Tuning a minibinder against a bacterial nucleotidyl transferase

The target is a bacterial nucleotidyl transferase, or possibly one domain of it.

Target sequence: MKAMILAAGLGTRLRPLTDQRPKALVEIGGKTLLEINIRRLKEAGFNELIINVHHHAQQIMDFVKKNKAFGLRIAFSVEEQLLDTGGGVKKARWFFEDCDAFLVHNVDVLTDMDYTNLFENLKETRALACLAVRQRDTQRYLLFDDRLALGGWQNIQSGEKRIMVEDNRPLKPYSFMGVQVLSSAIFDFFPAETKFSLIEAYLQLAAQKQKVCAVIEQQARWLDVGKKGSLLEAELLFADWLKK

Starting binder, 69 residues: MKRHRILSVDEDDGSLIVTVRMFNITIEDLIAYFREELGPDIDQFVVFFPDDDEDVVTLRLRFRNFRRR

The predicted pose of the binder on its target:
Amino acid sequence: MKAMILAAGLGTRLRPLTDQRPKALVEIGGKTLLEINIRRLKEAGFNELIINVHHHAQQIMDFVKKNKAFGLRIAFSVEEQLLDTGGGVKKARWFFEDCDAFLVHNVDVLTDMDYTNLFENLKETRALACLAVRQRDTQRYLLFDDRLALGGWQNIQSGEKRIMVEDNRPLKPYSFMGVQVLSSAIFDFFPAETKFSLIEAYLQLAAQKQKVCAVIEQQARWLDVGKKGSLLEAELLFADWLKK
Amino acid sequence: MKRHRILSVDEDDGSLIVTVRMFNITIEDLIAYFREELGPDIDQFVVFFPDDDEDVVTLRLRFRNFRRR
Repeated sequence: MKAMILAAGLGTRLRPLTDQRPKALVEIGGKTLLEINIRRLKEAGFNELIINVHHHAQQIMDFVKKNKAFGLRIAFSVEEQLLDTGGGVKKARWFFEDCDAFLVHNVDVLTDMDYTNLFENLKETRALACLAVRQRDTQRYLLFDDRLALGGWQNIQSGEKRIMVEDNRPLKPYSFMGVQVLSSAIFDFFPAETKFSLIEAYLQLAAQKQKVCAVIEQQARWLDVGKKGSLLEAELLFADWLKK
Repeated sequence: MKRHRILSVDEDDGSLIVTVRMFNITIEDLIAYFREELGPDIDQFVVFFPDDDEDVVTLRLRFRNFRRR
């Protein structure tokens, strides 16, 4: 199985920790976010990984080389410009040409969810993408109908709401977990631009009546490591992953 | 004094696969070197680490309009 780790972000929310290192190499209990996620993906059966890099790319590549690629086949997509999440995935199309589906995982997300739930749901629904989501209080939500098909997006803080479906079906808010499985068919639907977000791409697919679905992962441990308080919380929540 | 040595050049599916021994150069500087030498046709740099040799890197240079296969 193949997966992509999204590691090209600037890490601004973790400054000053990220002034001299990429977010991927920020440590939790003496282990980098990158190592934690690589090892988790390896245990889940992902033997071939591609990692996009930009900010402090040399450090990320040196870290993986020093660790002998953790016994995996690891490729680096070197982004000379910021491409956002969607642009990064689009640039990696060549890596996934022999797959029907592949996982995309944010480097700053920790979770023990069962990734097979996403692959199974994608296959059953014949969707172009299957997103991991959960109910939680946050500012930005994806909006899904009662069959868990994507229909919109909202930002509670700004009041912005985008409805991509033409009927008045009820939509419920869910928080995106930073993990998805994509059908390789999705590449034919990406915009021509080199820089775009995956979320924007999913909303446009919904507007075109293409299926983007979700799996609710309410029971799994999950944390977005986005600020210093999150580092301590991650160390506590995932303590069993950090023991040596 | 050279900062790198090209060990092999192979071709695969319209890309060049270049294996390089690094003496006193970073991977980012090596990418800049190939960008300058081979210019605007390179669409993407992909980096791999062959074997356990810490001083050897493989770059896949993907060109615009690469052939599928």

The site centres on a target strand running through Ala75, Phe76, Ser77 and Val78, followed by Glu80 in a loop. Nearby helices present Gln58, Met61, Lys65, Lys91 and Trp94. The binder pairs its third strand with this target strand, while its first helix and loops reach the surrounding surface. All structures and outcomes here are computed, and none comes from an experiment. Each trial alters the best design so far, called the incumbent.

Trial 1. It would seem that p.Phe45Asp with p.Val46Met leaves predicted affinity far lower. In the incumbent's third strand, Phe45 pairs its backbone with target Val78 and rests against Glu80, while Val46 touches target Trp94. The variant cannot be placed reliably on the target. An aspartate near Glu80 may be repelled, but the two substitutions cannot be judged separately, and both are dropped.

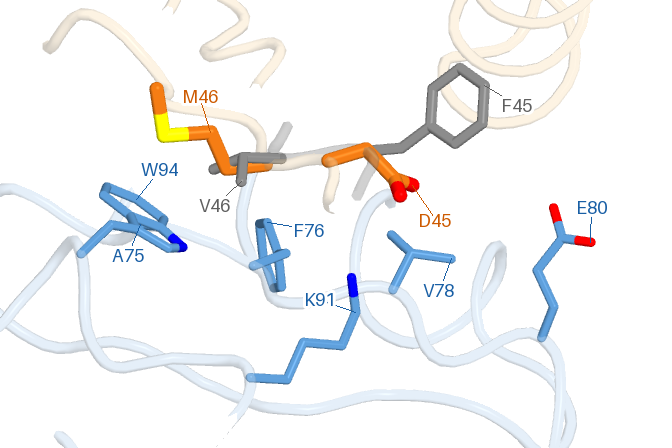
Substitutions p.Phe45Asp and p.Val46Met near target Val78, Glu80 and Trp94, with old side chains gray, new ones orange and target residues blue. These views use one predicted model apiece and draw its polar contacts as dashes; the description keeps to bonds found in a majority of the models.

Trial 2. The pair p.Ile25Met and p.Phe48Lys is predicted to underperform the incumbent by a wide margin. Binder Ile25, in a loop, makes no lasting target contact, whereas Phe48 in the third strand lies against target Ala75. No dependable binding arrangement emerges. Placing a charge beside that nonpolar residue is a plausible cause, though the methionine could contribute.

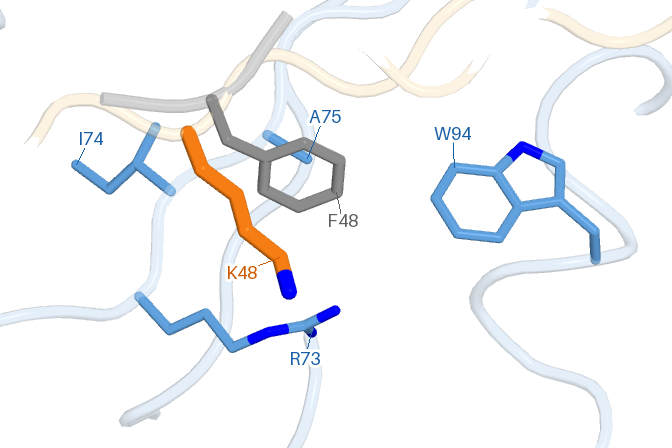
Substitution p.Phe48Lys, overlaid on the incumbent's pose, near target Arg73, Ile74, Ala75 and Trp94.

Trial 3. The variant p.Phe66Leu gives roughly equal predicted affinity. Neither side chain at this binder loop position engages the target steadily, which probably explains why the ring is not missed. The incumbent stays.

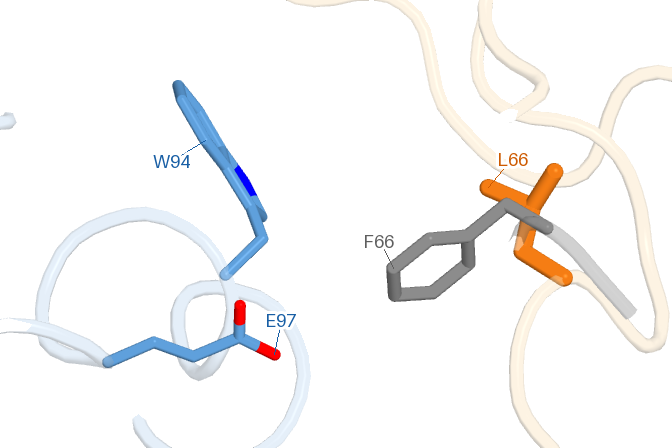
Substitution p.Phe66Leu with target Trp94 and Glu97.

Trial 4. With p.Asp52Glu, the modelled complex stays about as strong as before. This binder loop residue leans on target Lys68 in both forms. Glutamate keeps the charge and adds one methylene without finding a new partner, and Asp52 is retained.

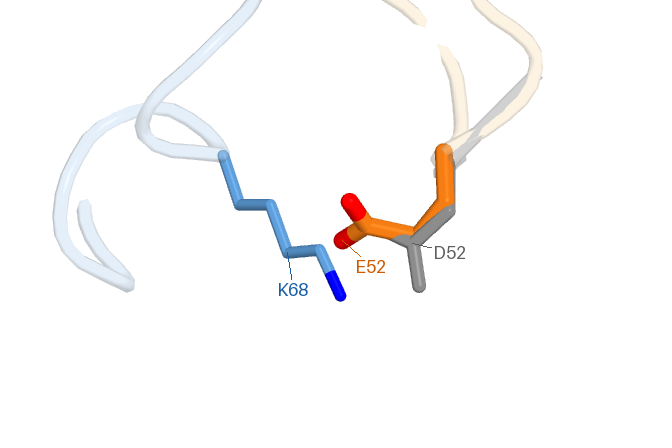
Substitution p.Asp52Glu beside target Lys68.

Trial 5. In this model, p.Glu28Ile appears to leave the binder better at binding the target. The residue, in the binder's first helix, keeps its backbone hydrogen bond and packing with target Gln58 and now also touches Met61. A branched hydrocarbon suits methionine's nonpolar side chain, and this may outweigh the hydrogen bond lost between binder Gln44 and target Trp94. The variant becomes the incumbent.

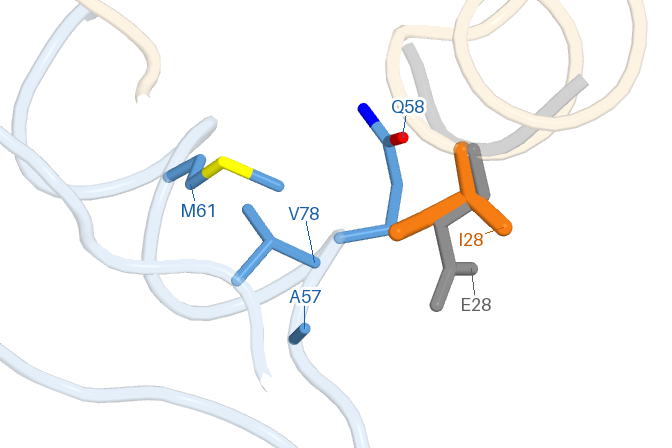
Substitution p.Glu28Ile among target Ala57, Gln58, Met61 and Val78.

Trial 6. Introducing p.Phe66Tyr leaves predicted affinity essentially unchanged. The added hydroxyl gives this binder loop residue no stable contact with the target, and Phe66 remains.

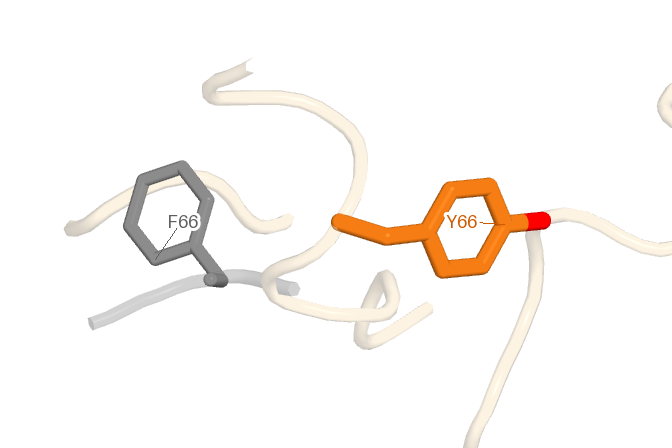
Substitution p.Phe66Tyr, with the old binder overlaid on the new pose and no target residue close enough to draw.

Trial 7. It would seem that p.Glu54Phe leaves predicted affinity higher. In the incumbent, loop residue Glu54 only grazes target Lys65. Phenylalanine lies against target Lys65, Lys68 and Ala69 and hydrogen bonds to Lys65 through its backbone, while binder Asp55 gains a salt bridge to the same lysine. Lysine's long hydrocarbon stem can support a ring, so the loop may settle better. Binder Val47 and Phe49 lose touch with target Met61, as does binder Phe48 with Trp94, but the substitution is carried forward.

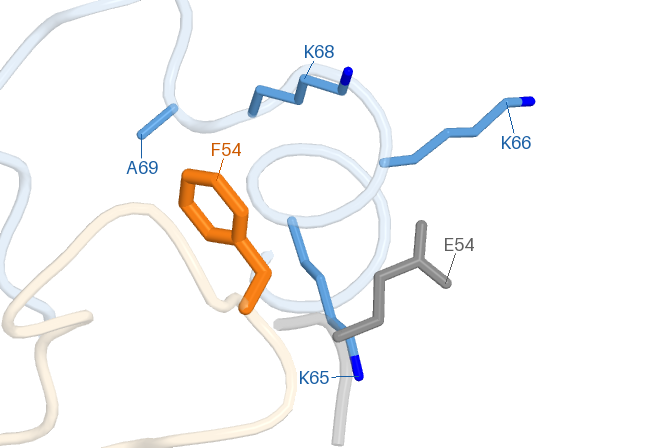
Substitution p.Glu54Phe beside target Lys65, Lys66, Lys68 and Ala69.

Trial 8. The pair p.Val9Ser and p.Ser15Ile is predicted to outperform the incumbent. These positions, in the binder's first and second strands, have no persistent target contact before or after. The contacts do not explain the gain, and neither substitution can take sole credit. Both join the incumbent.

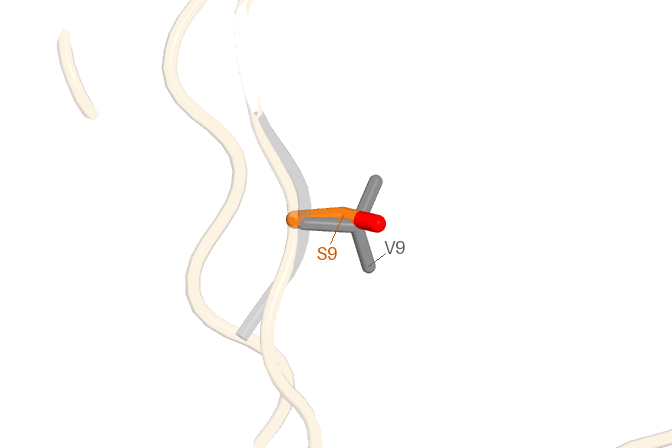
Substitution p.Val9Ser, with no target residue near enough to show.

Trial 9. The variant p.Phe48Leu comes out near parity in predicted affinity. Leucine preserves the third strand's nonpolar contact with target Ala75. Binder Val47 and Phe49 regain target Met61, and Phe49 adds Val64, but binder Phe54 leaves Lys68 and Ala69 and the Asp55 salt bridge opens. These changes may cancel, and Phe48 stays.

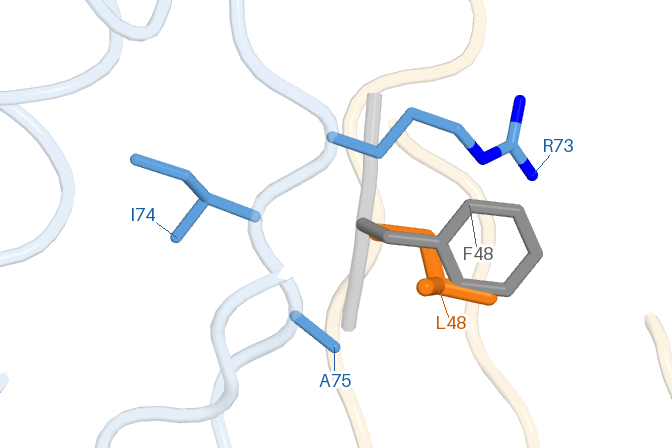
Substitution p.Phe48Leu near target Arg73, Ile74 and Ala75.

Trial 10. Owing to p.Gln44Asp, the modelled complex weakens sharply. Gln44, in the binder's third strand, hydrogen bonds to the backbone of target Lys91. Aspartate is shorter, lacks the amide donor and merely touches Lys91. The backbone bond from binder Asp43 to that lysine also disappears. These losses seem to outweigh any relief from binder Arg62 no longer sitting near the like charge of Lys91.

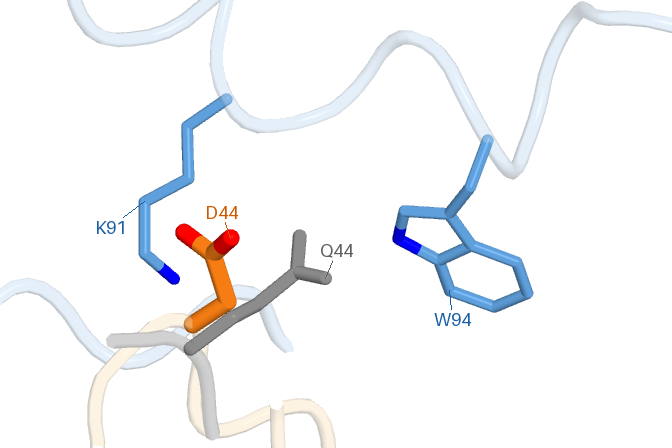
Substitution p.Gln44Asp beside target Lys91 and Trp94.

Trial 11. In this model, p.Ile27Met appears to leave binding neither better nor worse. In the binder's first helix, methionine keeps the contact with target Met61 and reaches Lys65, while binder Ile28 picks up Ala57. However, backbone hydrogen bonds from binder positions 27 and 28 to Gln58, and from Phe54 to Lys65, are lost. The extra packing may only offset them, and Ile27 is kept.

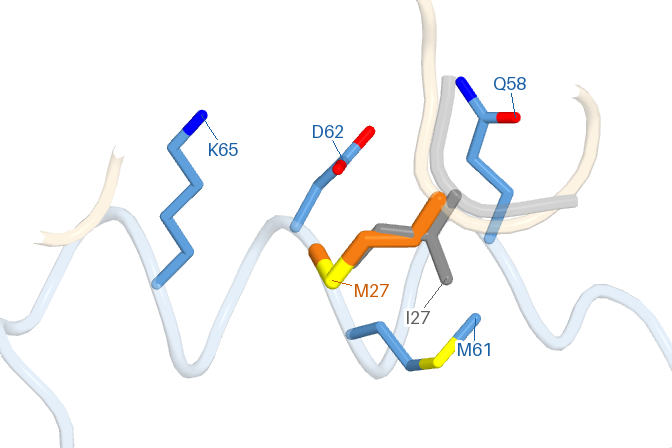
Substitution p.Ile27Met among target Gln58, Met61, Asp62 and Lys65.

Trial 12. Introducing p.Thr26Gln and p.Phe54Gln leaves predicted affinity about unchanged. Both lie in binder loops: Gln26 still touches target Gln58, and Gln54 keeps the backbone bond to Lys65. The ring's packing and the Asp55 salt bridge go, while binder Val47 and Phe49 return to target Met61 and binder Phe48 to Trp94. A ring at position 54 thus seems dispensable in this combination. The incumbent stands.

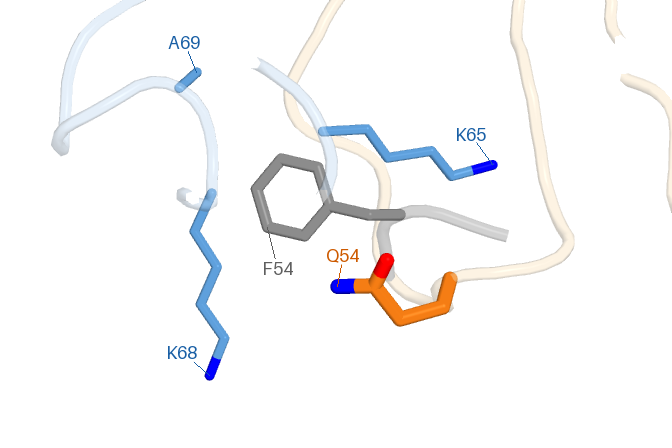
Substitution p.Phe54Gln beside target Lys65, Lys68 and Ala69.

Trial 13. It would seem that p.Gln44Lys leaves predicted affinity much lower. Like aspartate, lysine rests against target Lys91, and the hydrogen bonds from binder positions 43 and 44 are lost. Since opposite charges fare alike, the likely requirement is glutamine's neutral amide and its particular reach.

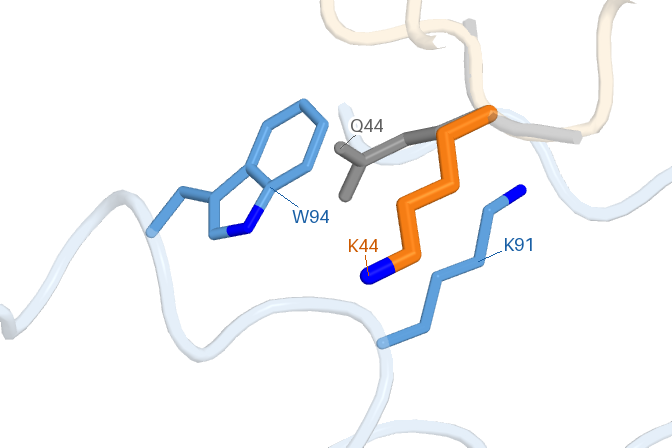
Substitution p.Gln44Lys beside target Lys91 and Trp94.

Trial 14. The pair p.Ile27Gln and p.Arg60Ile is predicted to underperform the incumbent. Binder Gln27 adds a hydrogen bond to target Gln58, and position 60, in the fourth strand, still touches target Trp94. Yet the binder shifts. Its Phe45 meets target Ile50 and Phe76 but loses backbone pairing with Val78, and its Asp43 and Gln44 lose their bonds to Lys91. Either substitution could drive this apparently costly movement.

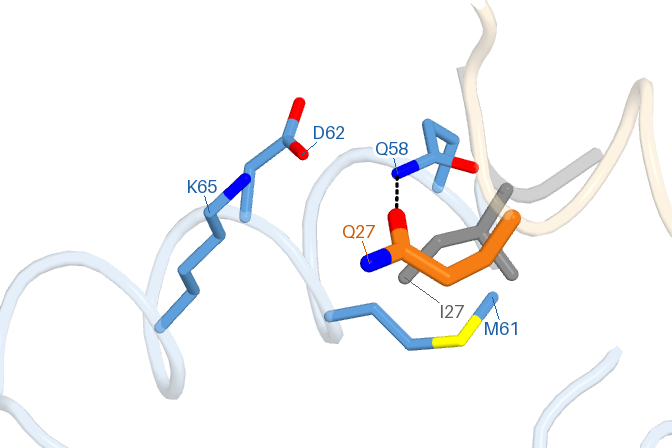
Substitution p.Ile27Gln among target Gln58, Met61, Asp62 and Lys65.

Trial 15. The variant carrying p.Phe45Val and p.Asp55Ile shows a large loss of predicted affinity. Binder Val45 keeps the strand pairing but packs against target Val78 instead of Glu80. In the loop, Ile55 cannot form a salt bridge and scarcely reaches target Lys65. Losing the ring, the charge or both may be responsible, despite added packing of binder Val47 against target Met61 and Phe76.

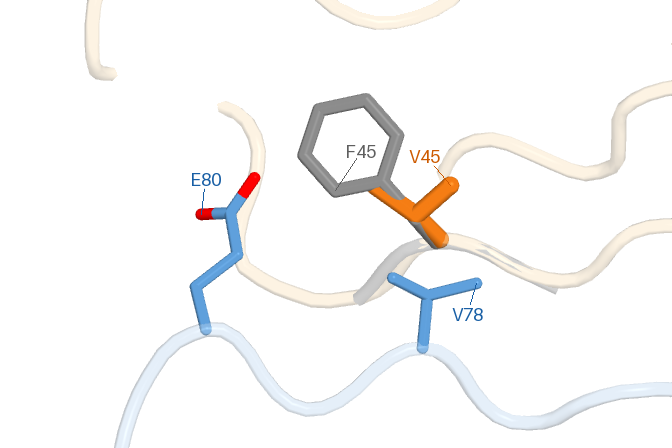
Substitution p.Phe45Val beside target Val78 and Glu80.

Trial 16. Owing to p.Val46Tyr and p.Phe54Trp, the modelled complex weakens greatly. Binder Trp54 keeps phenylalanine's contacts. Tyr46 retains target Trp94, reaches Ser77 and Lys91, and hydrogen bonds to the Lys91 backbone, while binder Asp43 and Gln44 lose their bonds there. The bulky tyrosine may displace them, although this trial does not isolate it.

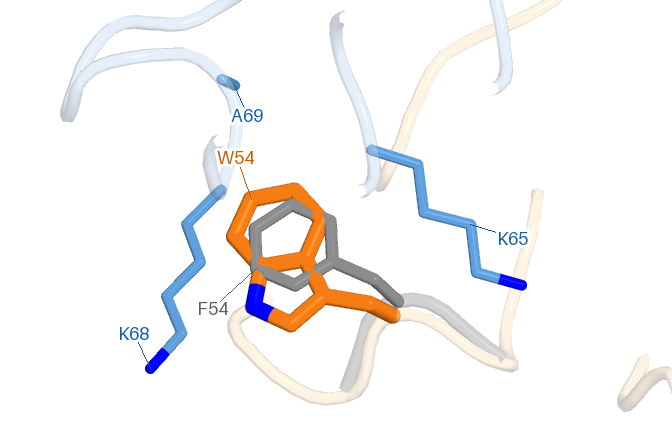
Substitution p.Phe54Trp beside target Lys65, Lys68 and Ala69.

The best design overall is the incumbent from trial 8, carrying p.Val9Ser, p.Ser15Ile, p.Glu28Ile and p.Glu54Phe. It is predicted to bind far better than the start, with a confidently modelled interface.

Final sequence: MKRHRILSSDEDDGILIVTVRMFNITIIDLIAYFREELGPDIDQFVVFFPDDDFDVVTLRLRFRNFRRR

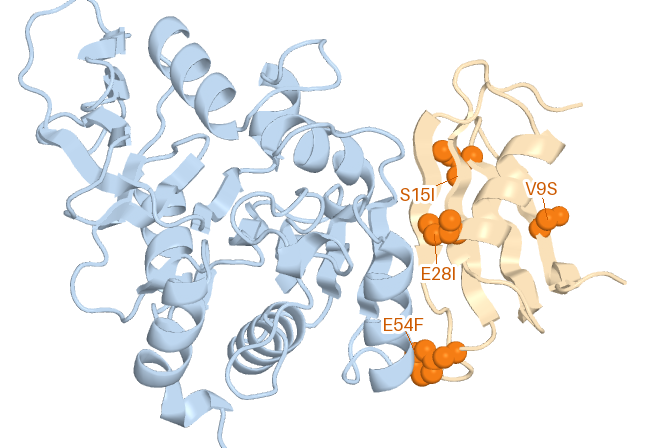
The final complex, with the target pale blue, the binder pale orange and side chains that differ from the start as orange spheres.

Against this target, the predictions favor a binder strand whose positions 45 and 47 pair with the backbone of target Val78 and Phe76, with binder Asp43 and a neutral Gln44 hydrogen bonding to Lys91. Along that strand they favor keeping aromatic Phe45 and compact Val46, though both were changed only in pairs, and either phenylalanine or leucine at 48. Nonpolar side chains at binder positions 27 and 28 suit target Met61. Beside target Lys65, phenylalanine is preferred to glutamate at binder position 54, glutamine appears tolerable, and acidic Asp55 seems worth keeping. Binder Ser9 and Ile15 help as a pair for reasons the contacts do not reveal. The predictions argue against a charged residue at 44 and, less directly, against charges at 45 or 48, bulk at 46, and any new contact that costs the strand pairing or the hydrogen bonds to Lys91.